The target is a 4Fe-4S ferredoxin-type domain-containing protein from Clostridia.

Target sequence: MVIIDNNYCKGCFLCMHYCPKKIIDKSTNINGKGYAVPYIANPEECSNCKTCELICPELAITVEEGDN

Starting antibody Fv, numbered sequentially along each chain: VH: QVQLVQSGAEVKKPGASVKVSCKASGYNLYDYFIHWVRQAPGQGLEWMGTIIIYADYINYAQKFQGRVSMTRDTSTSTVYMELSSLRYEDTAVYYCAREDGLDFDSSKKPSIVGLSYWGQGTLVTVSS VL: QSVLTQPASVSGSPGQSITISCTGTSSDVGGFYYVSWYQQHPGKAPKLMIYEESNRASGVSSRFSGSKSGNTASLTISGLQAEDEADYYCFSILGRFQQVFGGGTKLTVL

Modelled complex:
């Protein structure tokens, strides 16, 4: 499960660009700082590779295994 | 055709600043990333930072944080790199290079994660 | 910063195959993403040869191939030709969008 903390995001969309599964898209939402933010369009296709978490320069993204 | 044309060679004294330009043509600058890379004489390539044009967002190499400034002028399709407090070891050829970015306004096209197009390089010499 | 380690030089004869290694280490995060390879002839700007570990850039000979296994990426050049004599650099994305070139490898064709 990919968790994006919109409060930290500055709308660079590096996570979208470098996602190997191409499952991150630009949302219509604007965060409190005025940045457009990403969302996970097809979460079932995520491979949990953690690329988005590790690349994010703002540390806004966490990739967690789902816990039932 | 994609082309990146850089400003000409410069000679600077220690402590001065230099600003190198990179003019893009043959594509819409907004949709791409521009990297700055330098190479000291006889040495390897060194990444200095990346400007993400559409986001007006810059990630600087930690080594250069505080001495480098990258800016853009989309009206002239030009990006700039300014390096301050120059030292003798800053003598190098400075390159701009393009990486495919995101196109939010049209259908997503395949992109290449790599520095596909390079400027011709700008020699900056720091000497007394 | 993280260092990508390449051999300083490699050599081969025309027609042989050679491999240039690029081994990643990171002091920040276990990054070693999207490895690309660049060829540079003296006095020229670098040229992209391989991107995303194994894909050839447009116009690059099928004699060039790339791979990655664990923390090591490799560039292999088969059927060496005189024009392959150049410097070769690997490049990778690390944590927090930091990026790094390897130290470079001088290929000599004897």
């Amino acid at each position: 499960m990919v968790i994006i903390d919109n409060n930290y995001c500055k709308g660079c969309f590096l996570c979208m660009h470098y996602c190997p599964k191409k499952i991150i898209d630009k949302s219509t939402n604007i965060n409190g700082k005025g940045y457009a933010v990403p969302y996970i369009a097809n979460p079932e296709e995520c491979s949990n590779c953690k690329t988005c978490e590790l690349i994010c320069p703002e540390l806004a993204i966490t990739v967690e295994e789902g816990d039932n | 055709q994609v082309q990146l044309v850089q400003s000409g060679a410069e000679v600077k004294k220690p402590g001065a600043s230099v600003k190198v330009s990179c003019k893009a043509s043959g594509y819409n600058l907004y949709d791409y990333f521009i990297h700055w890379v330098r190479q000291a004489p006889g040495q390897g390539l060194e990444w200095m930072g990346t400007i993400i044009i559409y986001a007006d967002y810059i990630n600087y190499a930690q080594k250069f944080q505080g001495r480098v400034s990258m800016t853009r002028d989309t009206s002239t399709s030009t990006v700039y790199m300014e390096l301050s407090s120059l030292r003798y070891e800053d003598t190098a050829v400075y390159y701009c290079a393009r990486e495919d970015g995101l196109d939010f306004d049209s259908s997503k096209k395949p992109s290449i994660v790599g520095l596909s197009y390079w400027g011709q390089g700008t020699l900056v010499t720091v000497s007394s | 910063q993280s260092v990508l380690t390449q051999p300083a030089s490699v050599s081969g004869s025309p027609g042989q195959s050679i491999t240039i290694s690029c081994t990643g280490t990171s002091s920040d995060v276990g990054g070693f993403y999207y490895v690309s390879w660049y060829q540079q002839h003296p006095g020229k700007a670098p040229k992209l040869m391989i991107y995303e570990e194994s894909n050839r850039a447009s116009g690059v000979s099928s004699r060039f191939s790339g791979s990655k296994s664990g923390n090591t990426a490799s560039l292999t050049i088969s059927g060496l030709q005189a024009e392959d004599e150049a410097d070769y650099y690997c490049f990778s994305i690390l944590g927090r969008f930091q990026q790094v070139f390897g130290g470079g490898t001088k290929l000599t064709v004897l």

All structures and outcomes here are predictions, with no experimental measurements behind them.

## Variant 1

How does the starting design respond to heavy-chain Y57R with light-chain Y33M, I93Y and F97G?

It ranks far lower, and no reliable pose emerges. Originally, heavy-chain Y57 lies against target K10, C12, P57 and E58, hydrogen-bonding to E58. Light-chain I93 and F97 together cover target L14, Y18 and I55, while light-chain Y33 is peripheral. Losing aromatic contacts probably hurts, but no mutation is isolated.

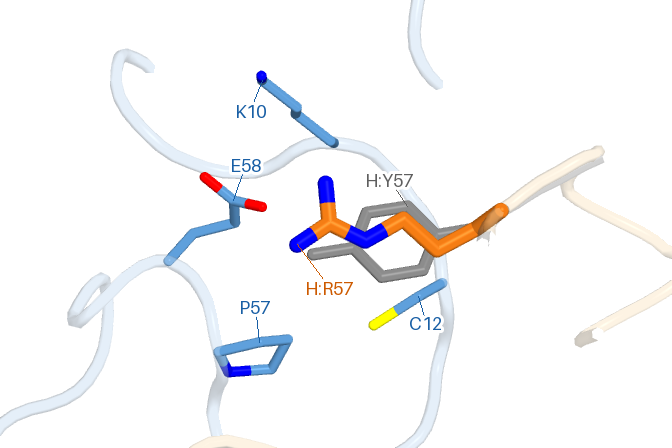
Heavy-chain Y57R is overlaid on the earlier pose, old side chain gray and new orange, with target K10, C12, P57 and E58 in blue. Here and below, any dashes link polar atoms that lie close in one sampled model; the text goes by what most predictions agree on, which may be fewer bonds.

## Variant 2

What follows from heavy-chain F33S, L102G and S111R?

Computed binding goes down. Serine loses F33's contacts with target L14, H17 and Y18, glycine loses L102's with target F13, M16 and H17, and arginine finds no lasting partner. The pose shifts, plausibly because the smaller residues leave that surface unsupported.

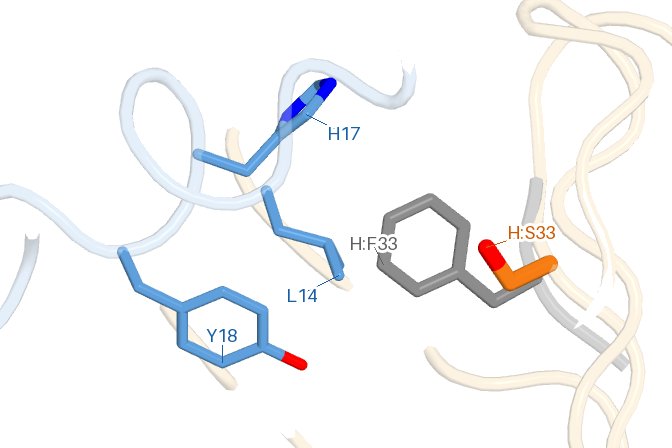
Heavy-chain F33S appears with target L14, H17 and Y18.

## Variant 3

Where do heavy-chain Y54W and Y57N with light-chain V29L place the design?

It ranks far lower, without a dependable pose. Heavy-chain Y54 normally contacts target C12 and F13 and hydrogen-bonds to the C12 backbone, while light-chain V29 touches target L54. Replacing both CDR-H2 tyrosines may disrupt their combination of ring contact and hydrogen bonding.

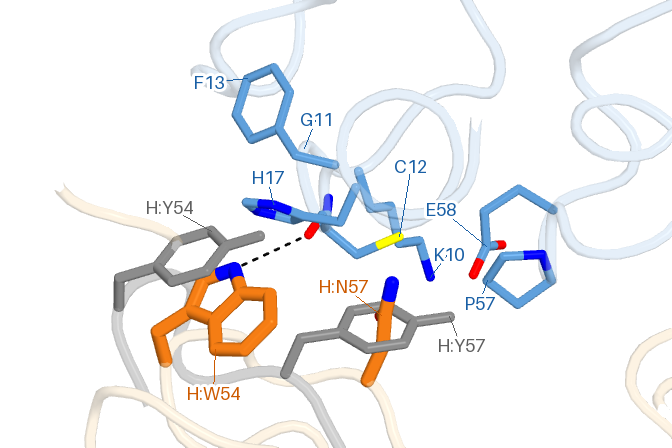
Heavy-chain Y57N and Y54W are shown with target K10, C12, F13, P57 and E58.

## Variant 4

What does heavy-chain F104S do alone?

The ranking barely moves. This CDR-H3 position loses its contacts with target F13, M16 and K26, while heavy-chain A55 gains one with target C12. The ring appears dispensable despite touching the target.

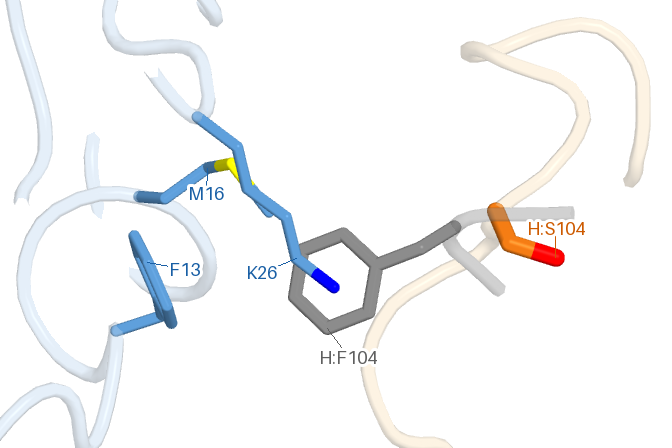
Heavy-chain F104S appears with target F13, M16 and K26.

## Variant 5

How do heavy-chain Y54N and F104W fare with light-chain F97L?

Computed binding falls sharply, and the pose is uncertain. The mutations remove the heavy-chain ring beside target C12 and the light-chain ring against target L14 and Y18. Either loss could matter, as could tryptophan's added bulk.

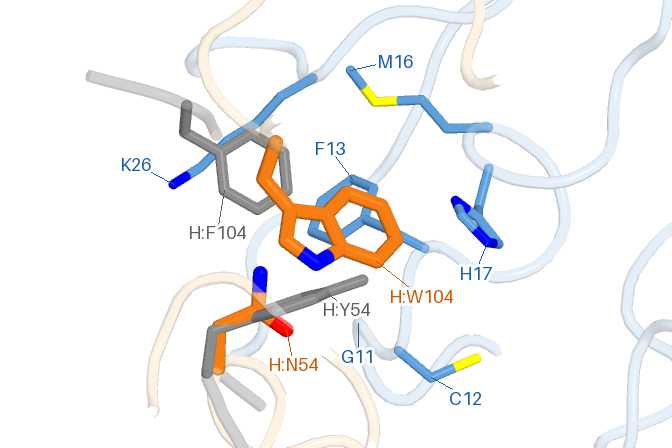
Heavy-chain F104W and Y54N are overlaid on the earlier pose near target C12, F13, M16 and K26.

## Variant 6

What is the effect of heavy-chain K108Q?

Computed binding stays about the same. The lysine's salt bridge with target D25 disappears, and glutamine makes no steady contact, suggesting that this charge pair contributes little.

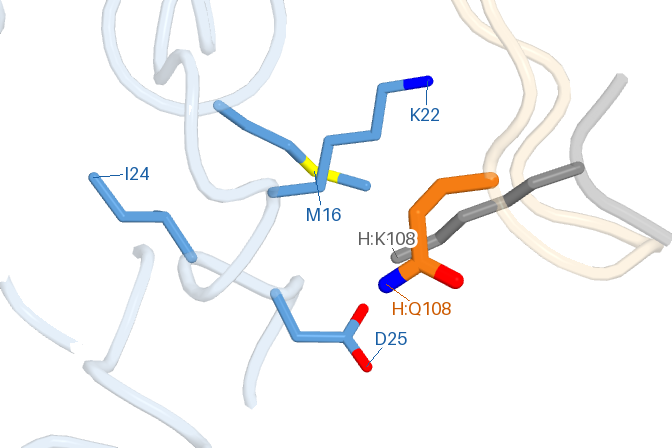
Heavy-chain K108Q is shown with target M16, K22, I24 and D25.

## Variant 7

What happens with heavy-chain I52R and D100I plus light-chain Y34Q?

The variant ranks far lower and cannot be placed reliably. Beforehand, heavy-chain I52 touches target L14, and the backbone of heavy-chain D100 hydrogen-bonds to target H17. Light-chain Y34 rests against target Y18 and hydrogen-bonds to its backbone. Putting a charge beside the target's nonpolar L14 is one possible cause.

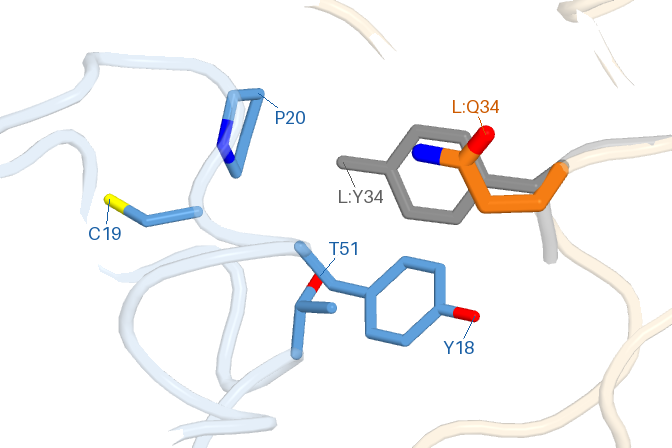
Light-chain Y34Q is overlaid on the earlier pose near target Y18, C19, P20 and T51.

## Variant 8

How do heavy-chain I52V and Y54L combine with light-chain Y34F and F97Y?

Together they rank lower. Heavy-chain V52 still reaches target L14, but heavy-chain L54 has no lasting contact. Light-chain F34 meets target Y18, C19 and P20 without the former hydrogen bond. Light-chain Y97 leaves target L14 and Y18 for I55 and P57, and its backbone hydrogen bond moves from target I55 to L54. Light-chain R96 also loses its hydrogen bonds. Even modest chemical changes can rearrange an interface.

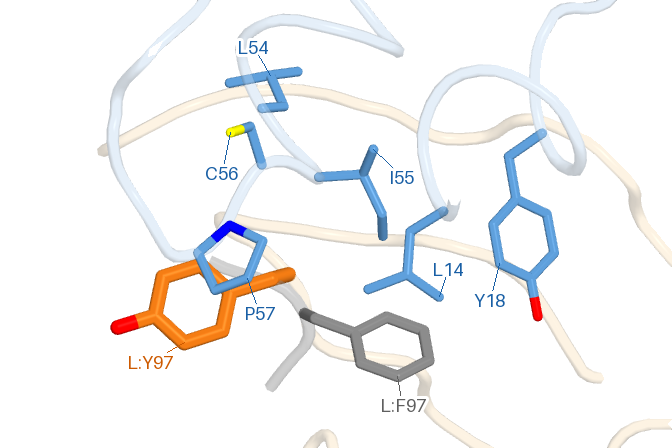
Light-chain F97Y appears with target L14, Y18, L54, I55 and P57.

## Variant 9

What comes of heavy-chain Y57R and F104L with light-chain R96G?

Computed binding goes down, and the antibody adopts a different pose. Heavy-chain R57 meets target L59 instead of the tyrosine's partners, and heavy-chain L104 disengages. Light-chain G96 only grazes target C49 and T51, losing the hydrogen bonds to target L54 and P57. Since heavy-chain F104S is tolerated, the other mutations seem likelier causes.

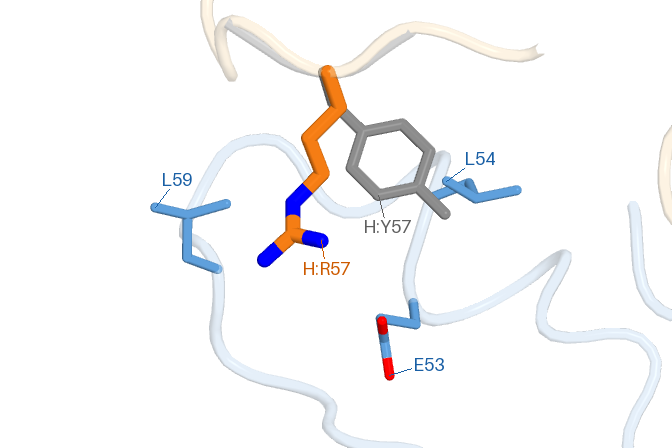
Heavy-chain Y57R is shown with target E53, L54 and L59, with the old binder overlaid on the new pose.

## Variant 10

How does light-chain G95I compare with the starting design?

It ranks higher and becomes the current lead. Glycine scarcely reaches target L54, whereas isoleucine settles against it. The added nonpolar contact between CDR-L3 and this helix residue probably explains the gain.

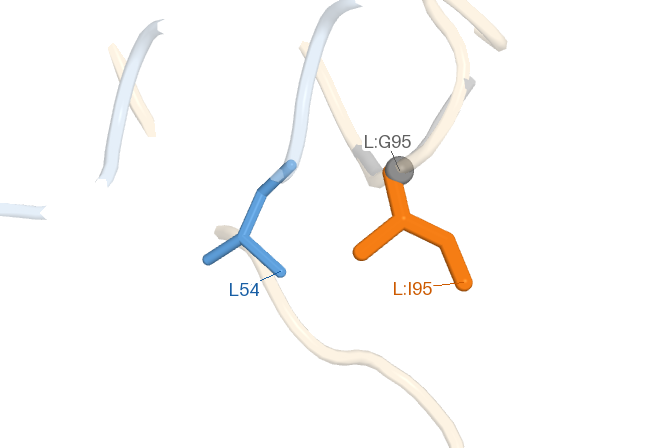
Light-chain G95I appears with target L54.

## Variant 11

What happens when heavy-chain K108S and light-chain I93L and R96L join the current lead?

Computed binding goes up, and all three carry forward. Heavy-chain position 108 gives up a marginal contact with target D25. Light-chain L93 still meets target Y18 and I55, while light-chain L96 keeps the contact with target L59 and the backbone hydrogen bond to target L54.

The new contacts arise elsewhere: light-chain F32 against target T51 and L54, and heavy-chain E99 against target H17. A subtly better fit may be responsible, though no single mutation can take the credit.

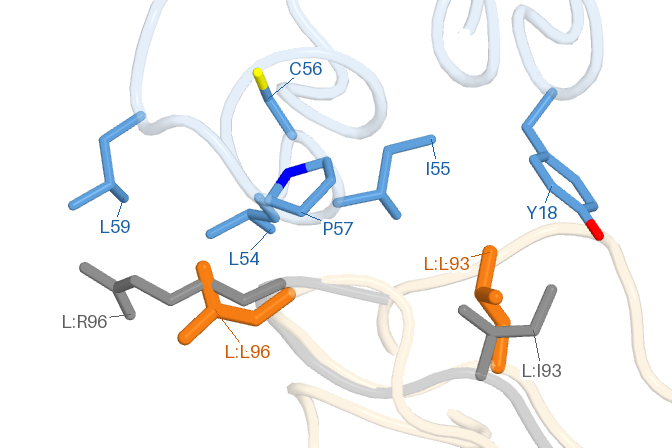
Light-chain R96L and I93L are shown with target Y18, L54, I55 and L59.

## Variant 12

Where does the design stand after heavy-chain N59V, E99V and P110S plus light-chain G31R?

It ranks far higher, becoming the current lead. Heavy-chain V59 makes fuller contact with target P57, and light-chain R31 reaches target L54. Heavy-chain V99 loses the glutamate's hydrogen bonds to target H17 and Y18, and heavy-chain S110 loses the proline's contact with that histidine.

Elsewhere in the heavy chain, Y54 gains a hydrogen bond to target H17, I112 replaces V113 against target Y18, and L102 leaves target F13 and M16. Added nonpolar contact and the removal of an interface charge may outweigh the losses, but these effects cannot be separated.

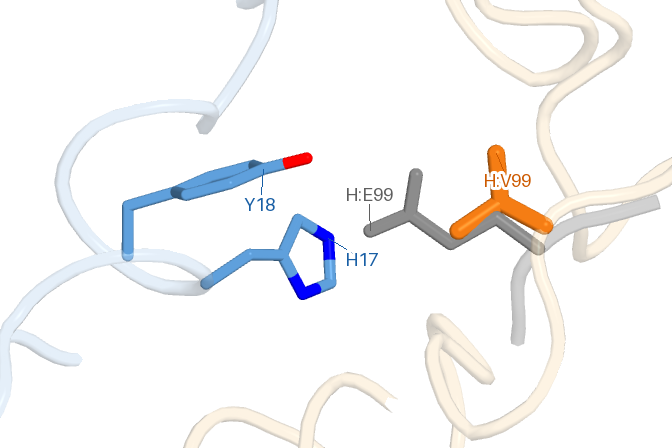
Heavy-chain E99V appears with target H17 and Y18.

## Variant 13

What do heavy-chain L102S, D105E and S108Y do alongside light-chain F97R?

Computed binding drops steeply, leaving no trustworthy pose. In the current lead, heavy-chain L102 contacts target H17, and heavy-chain D105 brushes target K26. Heavy-chain S108 now touches target M16 and hydrogen-bonds to the target's I24 backbone. Tyrosine might crowd that spot, and arginine may suit target L14 and Y18 poorly.

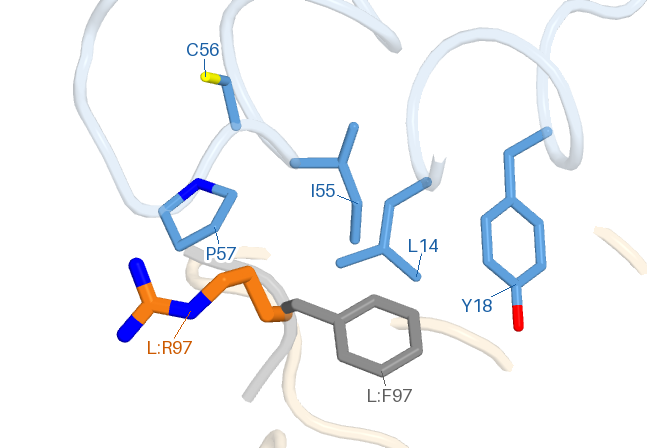
Light-chain F97R is shown with target L14, Y18, I55 and P57.

## Variant 14

How does light-chain F97E fare by itself?

It ranks far below the current lead, with no settled pose. Phenylalanine lies against target L14 and Y18 while its backbone hydrogen-bonds to target I55. Glutamate probably puts a charge where a nonpolar ring fits, consistent with every other replacement here also appearing in a lower-ranking variant.

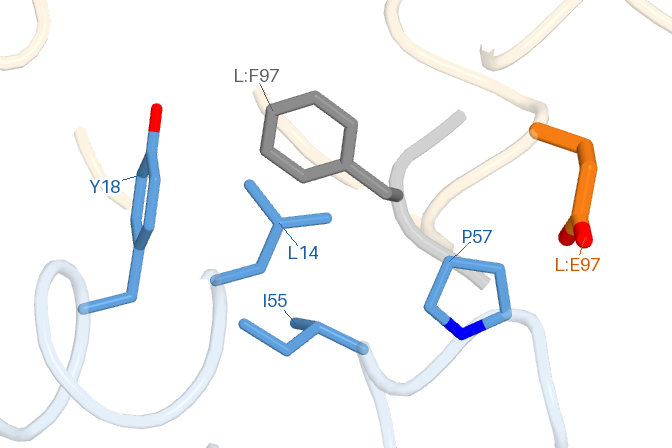
Light-chain F97E is overlaid on the earlier pose near target L14, Y18, I55 and P57.

## Variant 15

What results from heavy-chain Y54L, Y57R and K109I with light-chain F32I?

Computed binding goes far down, and the pose is unresolved. The replaced tyrosines supply hydrogen bonds to target C12, H17 and E58. Light-chain F32 covers target T51, L54 and I55, whereas heavy-chain K109 only skims target K22. The lost aromatic residues are the likelier explanation.

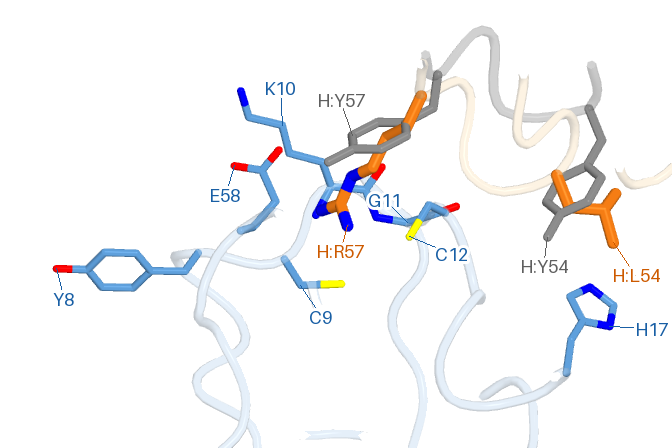
Heavy-chain Y57R and Y54L are overlaid on the earlier pose near target K10, C12, H17 and E58.

## Variant 16

What does heavy-chain F33H change?

The design ranks far lower and lacks a reliable pose. The original CDR-H1 phenylalanine rests against target L14 and H17, a patch that histidine's smaller, more polar ring probably suits less well. The contacts do not explain why the earlier variant containing heavy-chain F33S suffers less.

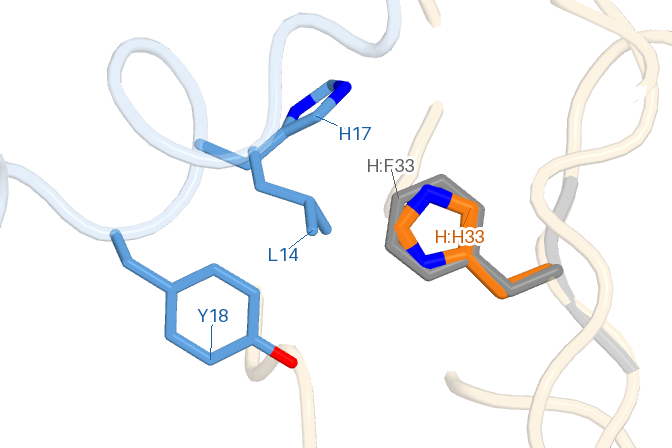
Heavy-chain F33H is overlaid on the earlier pose near target L14, H17 and Y18.

## What the predictions favor

Variant 12 is the best overall, ranking far above the start with a confidently predicted interface. It carries heavy-chain N59V, E99V, K108S and P110S, and light-chain G31R, I93L, G95I and R96L.

Final sequence: VH: QVQLVQSGAEVKKPGASVKVSCKASGYNLYDYFIHWVRQAPGQGLEWMGTIIIYADYIVYAQKFQGRVSMTRDTSTSTVYMELSSLRYEDTAVYYCARVDGLDFDSSSKSSIVGLSYWGQGTLVTVSS VL: QSVLTQPASVSGSPGQSITISCTGTSSDVGRFYYVSWYQQHPGKAPKLMIYEESNRASGVSSRFSGSKSGNTASLTISGLQAEDEADYYCFSLLILFQQVFGGGTKLTVL

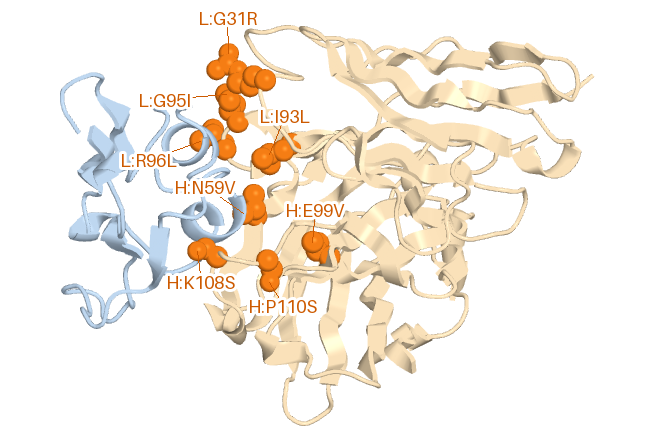
The whole final complex shows the target in pale blue and the binder in pale orange, with side chains that differ from the start as orange spheres.

The predictions favor phenylalanines at heavy-chain 33 and light-chain 97, over the target's L14, H17 and Y18 patch, and single mutations support both. They also favor heavy-chain Y54 and Y57, which combine ring contact with hydrogen bonds around target C12, H17 and E58, although that evidence comes only from combined mutations.

Along target L54, I55, P57 and L59, nonpolar coverage is favored. Light-chain I95 is the clearest case, while light-chain L93 and L96 and heavy-chain V59 are supported only within groups. The light-chain backbone hydrogen bonds from positions 96 and 97 to target L54 and I55 look worth preserving.

The heavy-chain F104 ring and the salt bridge to target D25 appear optional. For predicted binding, avoid polar or charged replacements of the central phenylalanines, and avoid trading away the CDR-H2 tyrosines.